The target is the phosphohistidine phosphatase SixA from an Acidobacteriota bacterium.

Target sequence: MNLYILRHGIAVPPGTPGIKDEDRPLTKDGKRKMKAIAEGMLAIKLQLGRILSSPYVRARETAEIVGQVFGLKIELGKPLIPSGNPHQLISHLVKVHEDNVLLVGHEPHLSEFVSVLICGNPEAQIELKKGALCKVSSNHLIYGRCATLEWLLAPAQLRTLR

Starting minibinder: SRYRVVDEVEVSEDGSAFRVRVLLDNGMEITVRVKFSEEAAQDPEIQQNIINLAINSAEQILRAQQ

Predicted starting complex, target first:
């Protein structure tokens, strides 16, 4: 199974008047950059079978932009919200049959999730910028050391590939 | 070689993170930074794993540009 892990794009700032945190949308520039990132993801020839996203607006909009470029519908999953935990996310993913899955979520949960799969604990912290993408591969998902972190691409690098 | 490792391992001033830099022949630079405990940051096997991650990331970009 290949997990492609994407941090949501650039959103309006926290504390913006009149906007709840879960409702913060991507900025205009964030949407433009995320489209370029998705085109870069297509340029590296990812073969996505499924897209799972946090229901938070900034993550959902990110996933929708990728889904449009890849011709895939997205699915919403609570385990990917900012307060999600790796146990719940793993329990959800063991039910997924597709070999190539995109996960769209938030820091620090995404880096904690990767750390659990690579090291068996959440203490390793890869740097995932907004719009960064990494690939994790595993033969059998468990809460523990079960996976390899194959590569990590910054948003600027993905935008140059399109 | 189409890429060159510029810094194989650079431990942060507080000893809490590794940084690896890879320079591609097109002038693009890839930086991978991972935060660890100070003891883990000194482990040669962990250092090599982070170097390999940076190299694999560079190779992914180079394949896409062909």
């Amino acid at each position: 199974m290949n997990l492609y892990i994407l941090r949501h794009g650039i959103a309006v700032p926290p504390g913006t008047p009149g906007i709840k945190d879960e409702d913060r949308p991507l900025t205009k520039d964030g949407k433009r950059k995320m489209k370029a990132i998705a085109e870069g993801m297509l340029a590296i020839k990812l073969q996505l079978g499924r897209i799972l996203s946090s229901p938070y607006v900034r993550a959902r909009e990110t996933a929708e932009i990728v889904g449009q470029v890849f011709g895939l519908k997205i699915e919403l999953g609570k385990p990917l919200i900012p307060s999600g935990n790796p146990h719940q996310l793993i329990s959800h993913l063991v039910k997924v049959h597709e070999d190539n899955v995109l996960l769209v979520g938030h820091e620090p949960h995404l880096s904690e999730f990767v750390s659990v799969l690579i090291c068996g604990n959440p203490e390793a912290q890869i740097e995932l910028k907004k719009g960064a993408l990494c690939k994790v591969s595993s033969n059998h998902l468990i809460y523990g050391r079960c996976a390899t972190l194959e590569w990590l691409l910054a948003p600027a690098q993905l935008r140059t590939l399109r | 070689s189409r890429y060159r490792v510029v810094d194989e391992v650079e431990v942060s001033e507080d000893g809490s993170a590794f940084r690896v830099r890879v320079l591609l022949d097109n002038g693009m630079e890839i930086t991978v930074r991972v935060k660890f405990s100070e003891e883990a940051a000194q482990d040669p096997e962990i250092q090599q794993n982070i170097i390999n991650l940076a190299i694999n990331s560079a190779e992914q970009i180079l394949r896409a540009q062909q």

All structures and effects described here were computed, not measured, and may not reflect real binding.

The first variant combined R33K, L53Q, A64G and Q65M, and predicted affinity was much lower. The model could not place it reliably, so its contacts are unknown. In the starting binder, Leu53 on helix 2 had rested against the target's Leu149 and Trp151, and Ala64 against its Ile44 and Leu161. A polar glutamine and a helix-weakening glycine may suit those hydrophobic surfaces poorly.

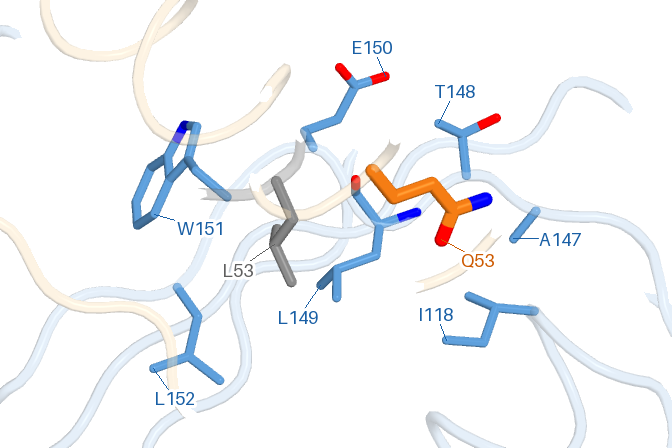
L53Q near the target's Leu149 and Trp151, with the old side chain gray, the new one orange and target residues blue. Only one of the repeated predictions is pictured each time, with dashes for its possible hydrogen bonds; the discussion ignores those that don't recur across predictions.

E29A with L53R was predicted to destabilize the complex severely, again leaving no trustworthy placement. Binder Glu29, on strand 3, had hydrogen-bonded to the target's Gln157 through its backbone, which alanine could also do. Suspicion therefore falls more on the long, charged arginine facing the target's Leu149.

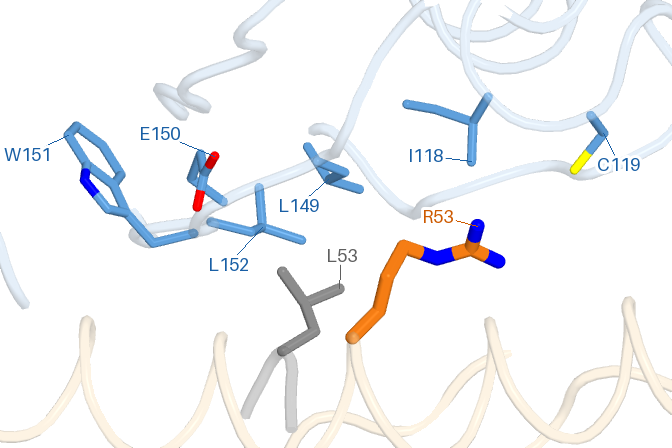
L53R near the target's Leu149 and Trp151, with the variant laid onto the earlier design's pose.

With L53F and A64S, computed binding fell steeply and the binder's position was uncertain. Phenylalanine might be too bulky beside the target's Trp151, or serine too polar for its Ile44 and Leu161.

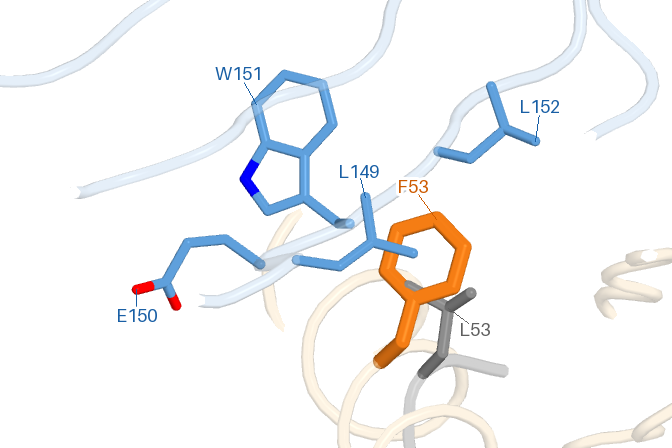
L53F beside target residues Leu149 to Leu152.

E29Q, I30V, F36Y and L53Y together gave far lower predicted affinity and no dependable model of the complex. Binder Phe36 had leaned on the target's Ala124, while Ile30 only grazed its Gln157. Every variant so far had replaced Leu53, suggesting a sensitive position, though none had changed it alone.

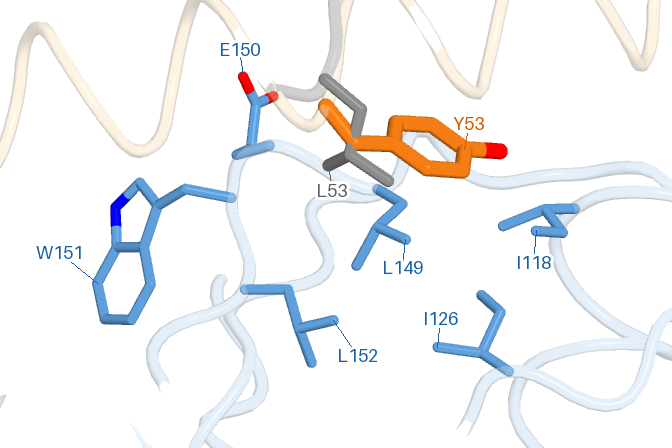
L53Y with the target's Ile118, Ile126, Leu149 and Trp151.

A40L left computed binding about level. Binder Ala40, in helix 1, had no consistent partner, and leucine merely brushed the target's Ala124, probably burying too little to matter.

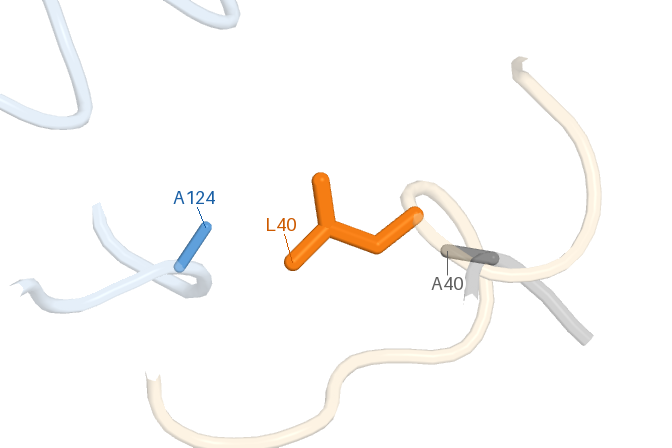
A40L and the target's Ala124.

V32I with Q60L was predicted to stabilize the complex greatly, giving the best design so far. On strand 3, binder Ile32 reached the target's Leu152, where valine had made no lasting contact. On helix 2, Leu60 gave up glutamine's hydrogen bond to the target's Trp151 but nestled among its Ile44, Trp151 and Leu153. Both changes added hydrophobic contact, and either could have supplied the gain.

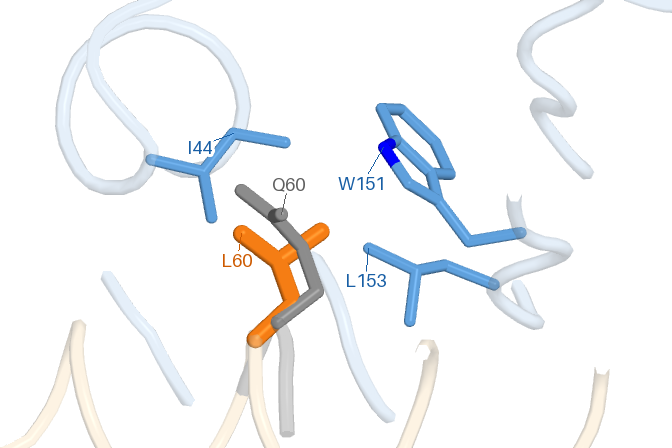
Q60L among the target's Ile44, Trp151 and Leu153.

Next came L53A alone, and computed binding rose sharply, so it too was carried forward. Alanine kept contact with the target's Leu149 and let go of Trp151. Meanwhile binder Ile46 met the target's Cys119, and binder Asn49 settled against Leu149 and hydrogen-bonded to its backbone. The smaller side chain probably let helix 2 seat more closely, which would also fit the losses with bulkier residues here.

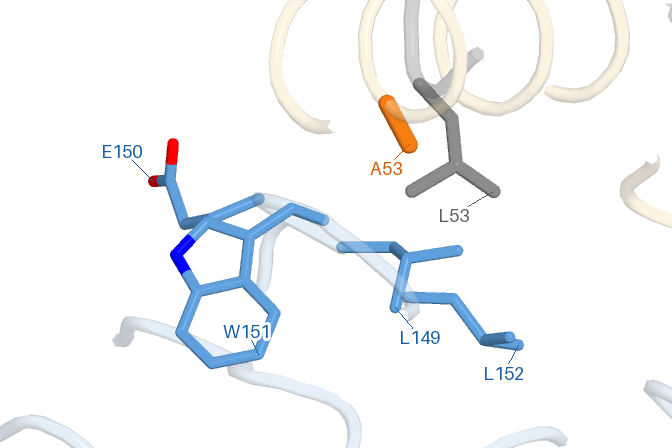
L53A beside the target's Leu149 and Trp151.

K35R made no appreciable difference to predicted affinity and was not kept. This binder position paired with the target's Gln125 backbone to backbone, and arginine did so just as lysine had.

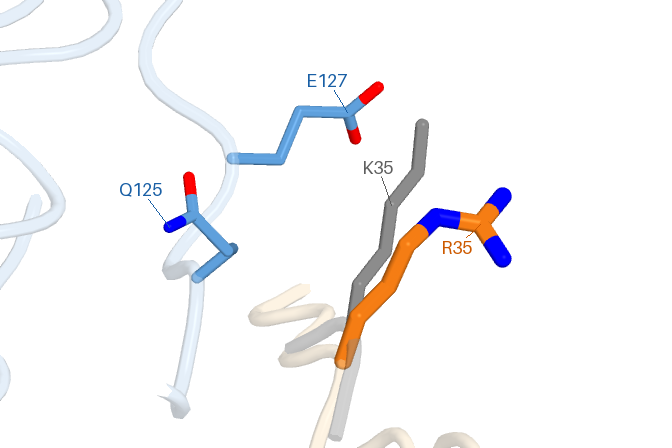
K35R with the target's Gln125 and Glu127.

Pairing K35R with E45D also left computed binding essentially unchanged. The backbone bond to the target's Gln125 persisted, but the shorter aspartate on helix 2 lost the salt bridge binder Glu45 had made with the target's Arg145. That bridge apparently contributed little.

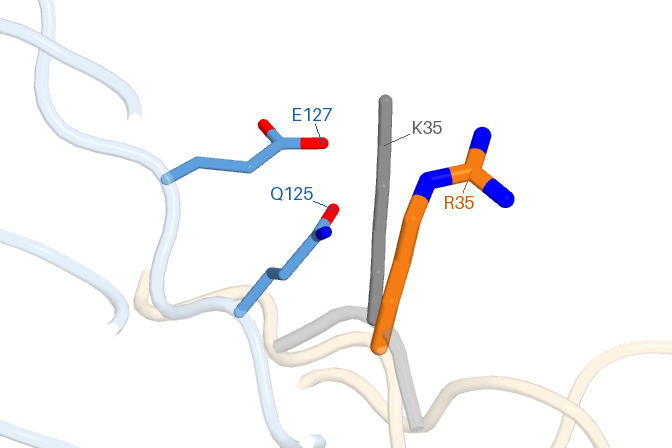
K35R, from the variant with E45D, near the target's Gln125 and Glu127.

A variant carrying I32F, I46N, N56D and L60E was predicted to destabilize the complex greatly. Binder Asn56 had hydrogen-bonded to the backbone of the target's Glu150, whereas aspartate set a negative charge near that acidic residue. Binder Glu60 brought another charge against the target's Ile44 and Trp151. Binder Phe32 still touched the target's Leu152, but Asn46 traded packing with Cys119 for a hydrogen bond to Arg145, and binder Asn49 lost Leu149. The misplaced charges are plausible causes, though neither was isolated.

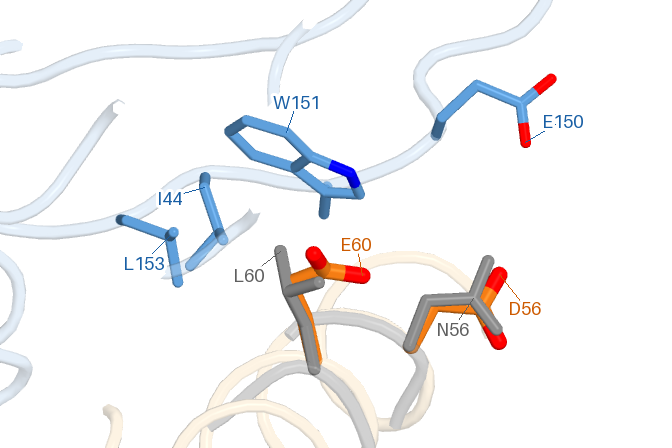
L60E and N56D near the target's Ile44, Glu150, Trp151 and Leu153.

Predicted affinity was also far lower with R33S, K35P, D43Q and A64G. Binder Ser33 kept the backbone pairing with the target's Glu127 but lost arginine's packing and salt bridge there, and loop residue Gln43 lost aspartate's bridge to the target's Arg145. Binder Pro35 no longer bonded to the target's Gln125, Gly64 scarcely reached its Leu161, and Phe36 left its Ala124. The loss may have been cumulative.

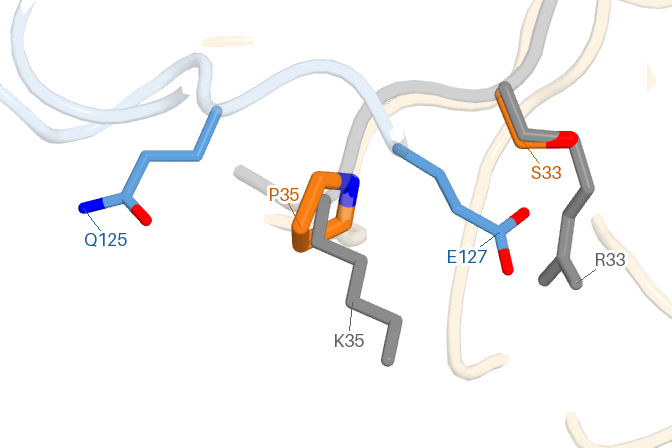
R33S and K35P opposite the target's Gln125 and Glu127.

Computed binding went up with E29M, F36W, L60V and Q65L, making this the best design so far. Each new residue kept its predecessor's target partners: Met29 with Gln157, Trp36 with Ala124, Val60 with Ile44 and Trp151, and Leu65 with Leu161. In addition, binder Val34 reached the target's Ala124, and binder Ser37 paired backbones with its Glu123. Longer strand pairing and a more hydrophobic helix end may both have helped, but no single change can take the credit.

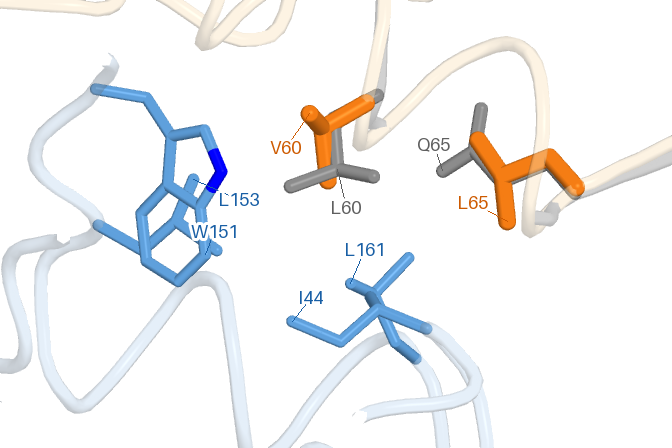
L60V and Q65L with the target's Ile44, Trp151, Leu153 and Leu161.

M29E, D43N, A53R and N56M sent computed binding far down, and the binder could not be placed with confidence. The changes removed the charge that binder Asp43 offered the target's Arg145 and the amide that Asn56 offered its Glu150 backbone. Arginine also put bulk and charge where a small alanine had suited the target's Leu149, a likely contributor.

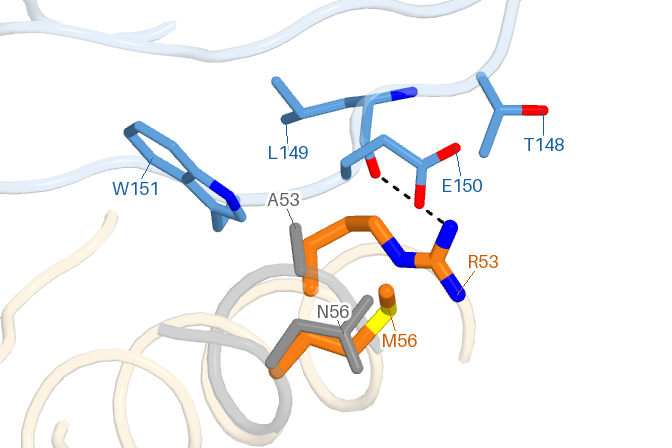
A53R and N56M near target residues Thr148 to Trp151.

With K35P, W36M, A40N and Q47R, predicted affinity hardly moved, and the changes were not retained. Binder Asn40 touched the target's Cys119 and hydrogen-bonded to its Asn121 and Glu123 backbone. Binder Met36 stayed on the target's Ala124, Arg47 found no regular partner, and Pro35 this time kept a backbone bond to Gln125, presumably through its carbonyl. Elsewhere, binder Met28 left the target's Thr160, and Met29 and Arg33 lost their backbone bonds to Gln157 and Glu127. Gains and losses may have cancelled.

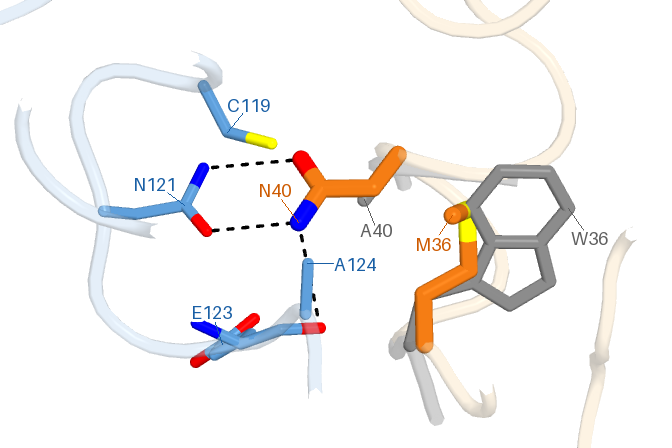
A40N and W36M with the target's Cys119, Asn121, Glu123 and Ala124.

I30V had no clear effect on computed binding and was set aside. Either side chain at this strand 3 position only skimmed the target's Gln157, so a methyl group presumably mattered little.

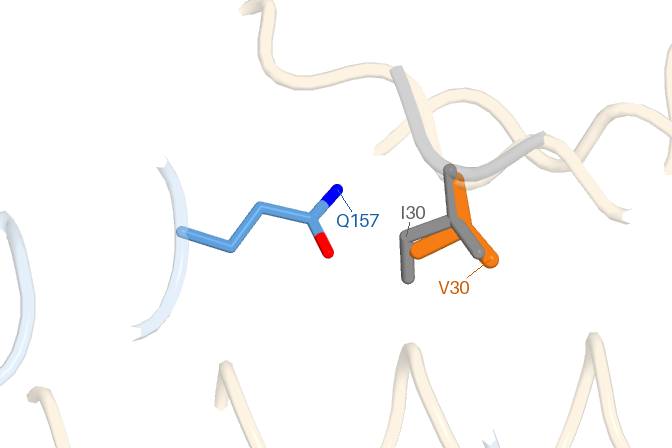
I30V near the target's Gln157.

The combination of M29Q, R33Y, V34F and V60Y was predicted to destabilize the complex markedly. Binder Gln29 kept its backbone bond to the target's Gln157, but Tyr33 could not form the salt bridge with its Glu127, and Tyr60 held Trp151 while losing Ile44. Binder Phe34 spread onto the target's Cys119 and Gln125, and Ile32 gained its Ile126, yet Trp36 and Ser37 came away from Ala124 and Glu123. The added aromatic bulk may have pried the end of the strand loose.

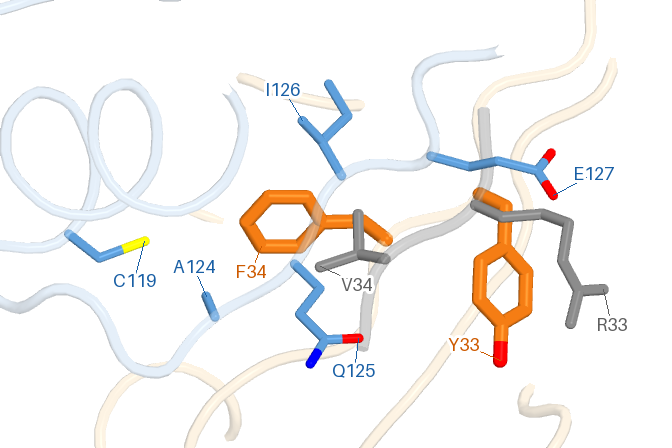
V34F and R33Y along the target's Cys119 and Ala124 to Glu127.

The best design overall carried E29M, V32I, F36W, L53A, Q60V and Q65L. Its predicted affinity was far higher than that of the start, and its interface was modelled with confidence.

Final sequence: SRYRVVDEVEVSEDGSAFRVRVLLDNGMMITIRVKWSEEAAQDPEIQQNIINAAINSAEVILRALQ

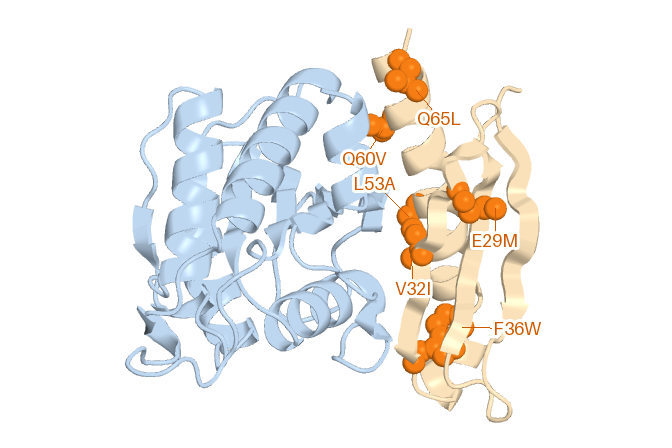
The final complex, with the target pale blue, the binder pale orange and side chains that differ from the start as orange spheres.

The predictions favor a binder that pairs a strand with this target and seats a helix closely alongside. On the strand, binder positions 33, 35 and 37 supply backbone bonds to the target's Glu127, Gln125 and Glu123, with Arg33 adding a salt bridge. Hydrophobic residues at 32, 34 and 36 cover the target's Leu152, Ile126 and Ala124.

On the helix, the clearest preference is for a small residue at 53, where alanine accompanied new contacts from Ile46 and Asn49. The best designs had leucine or valine at 60, facing the target's Ile44 and Trp151, and the final one covered its Leu161 with Ile61, Ala64 and Leu65. Neutral, polar Asn56 and Ser57 bond to the target's backbone at Glu150 and Leu152, while acidic Asp43 meets its Arg145. The tested changes at 30, 40 and 45 mattered little. Judging mostly from combined changes, the predictions disfavor bulk or charge at 53, acids at 56 and 60, large aromatics at 34 and 60, and glycine at 64.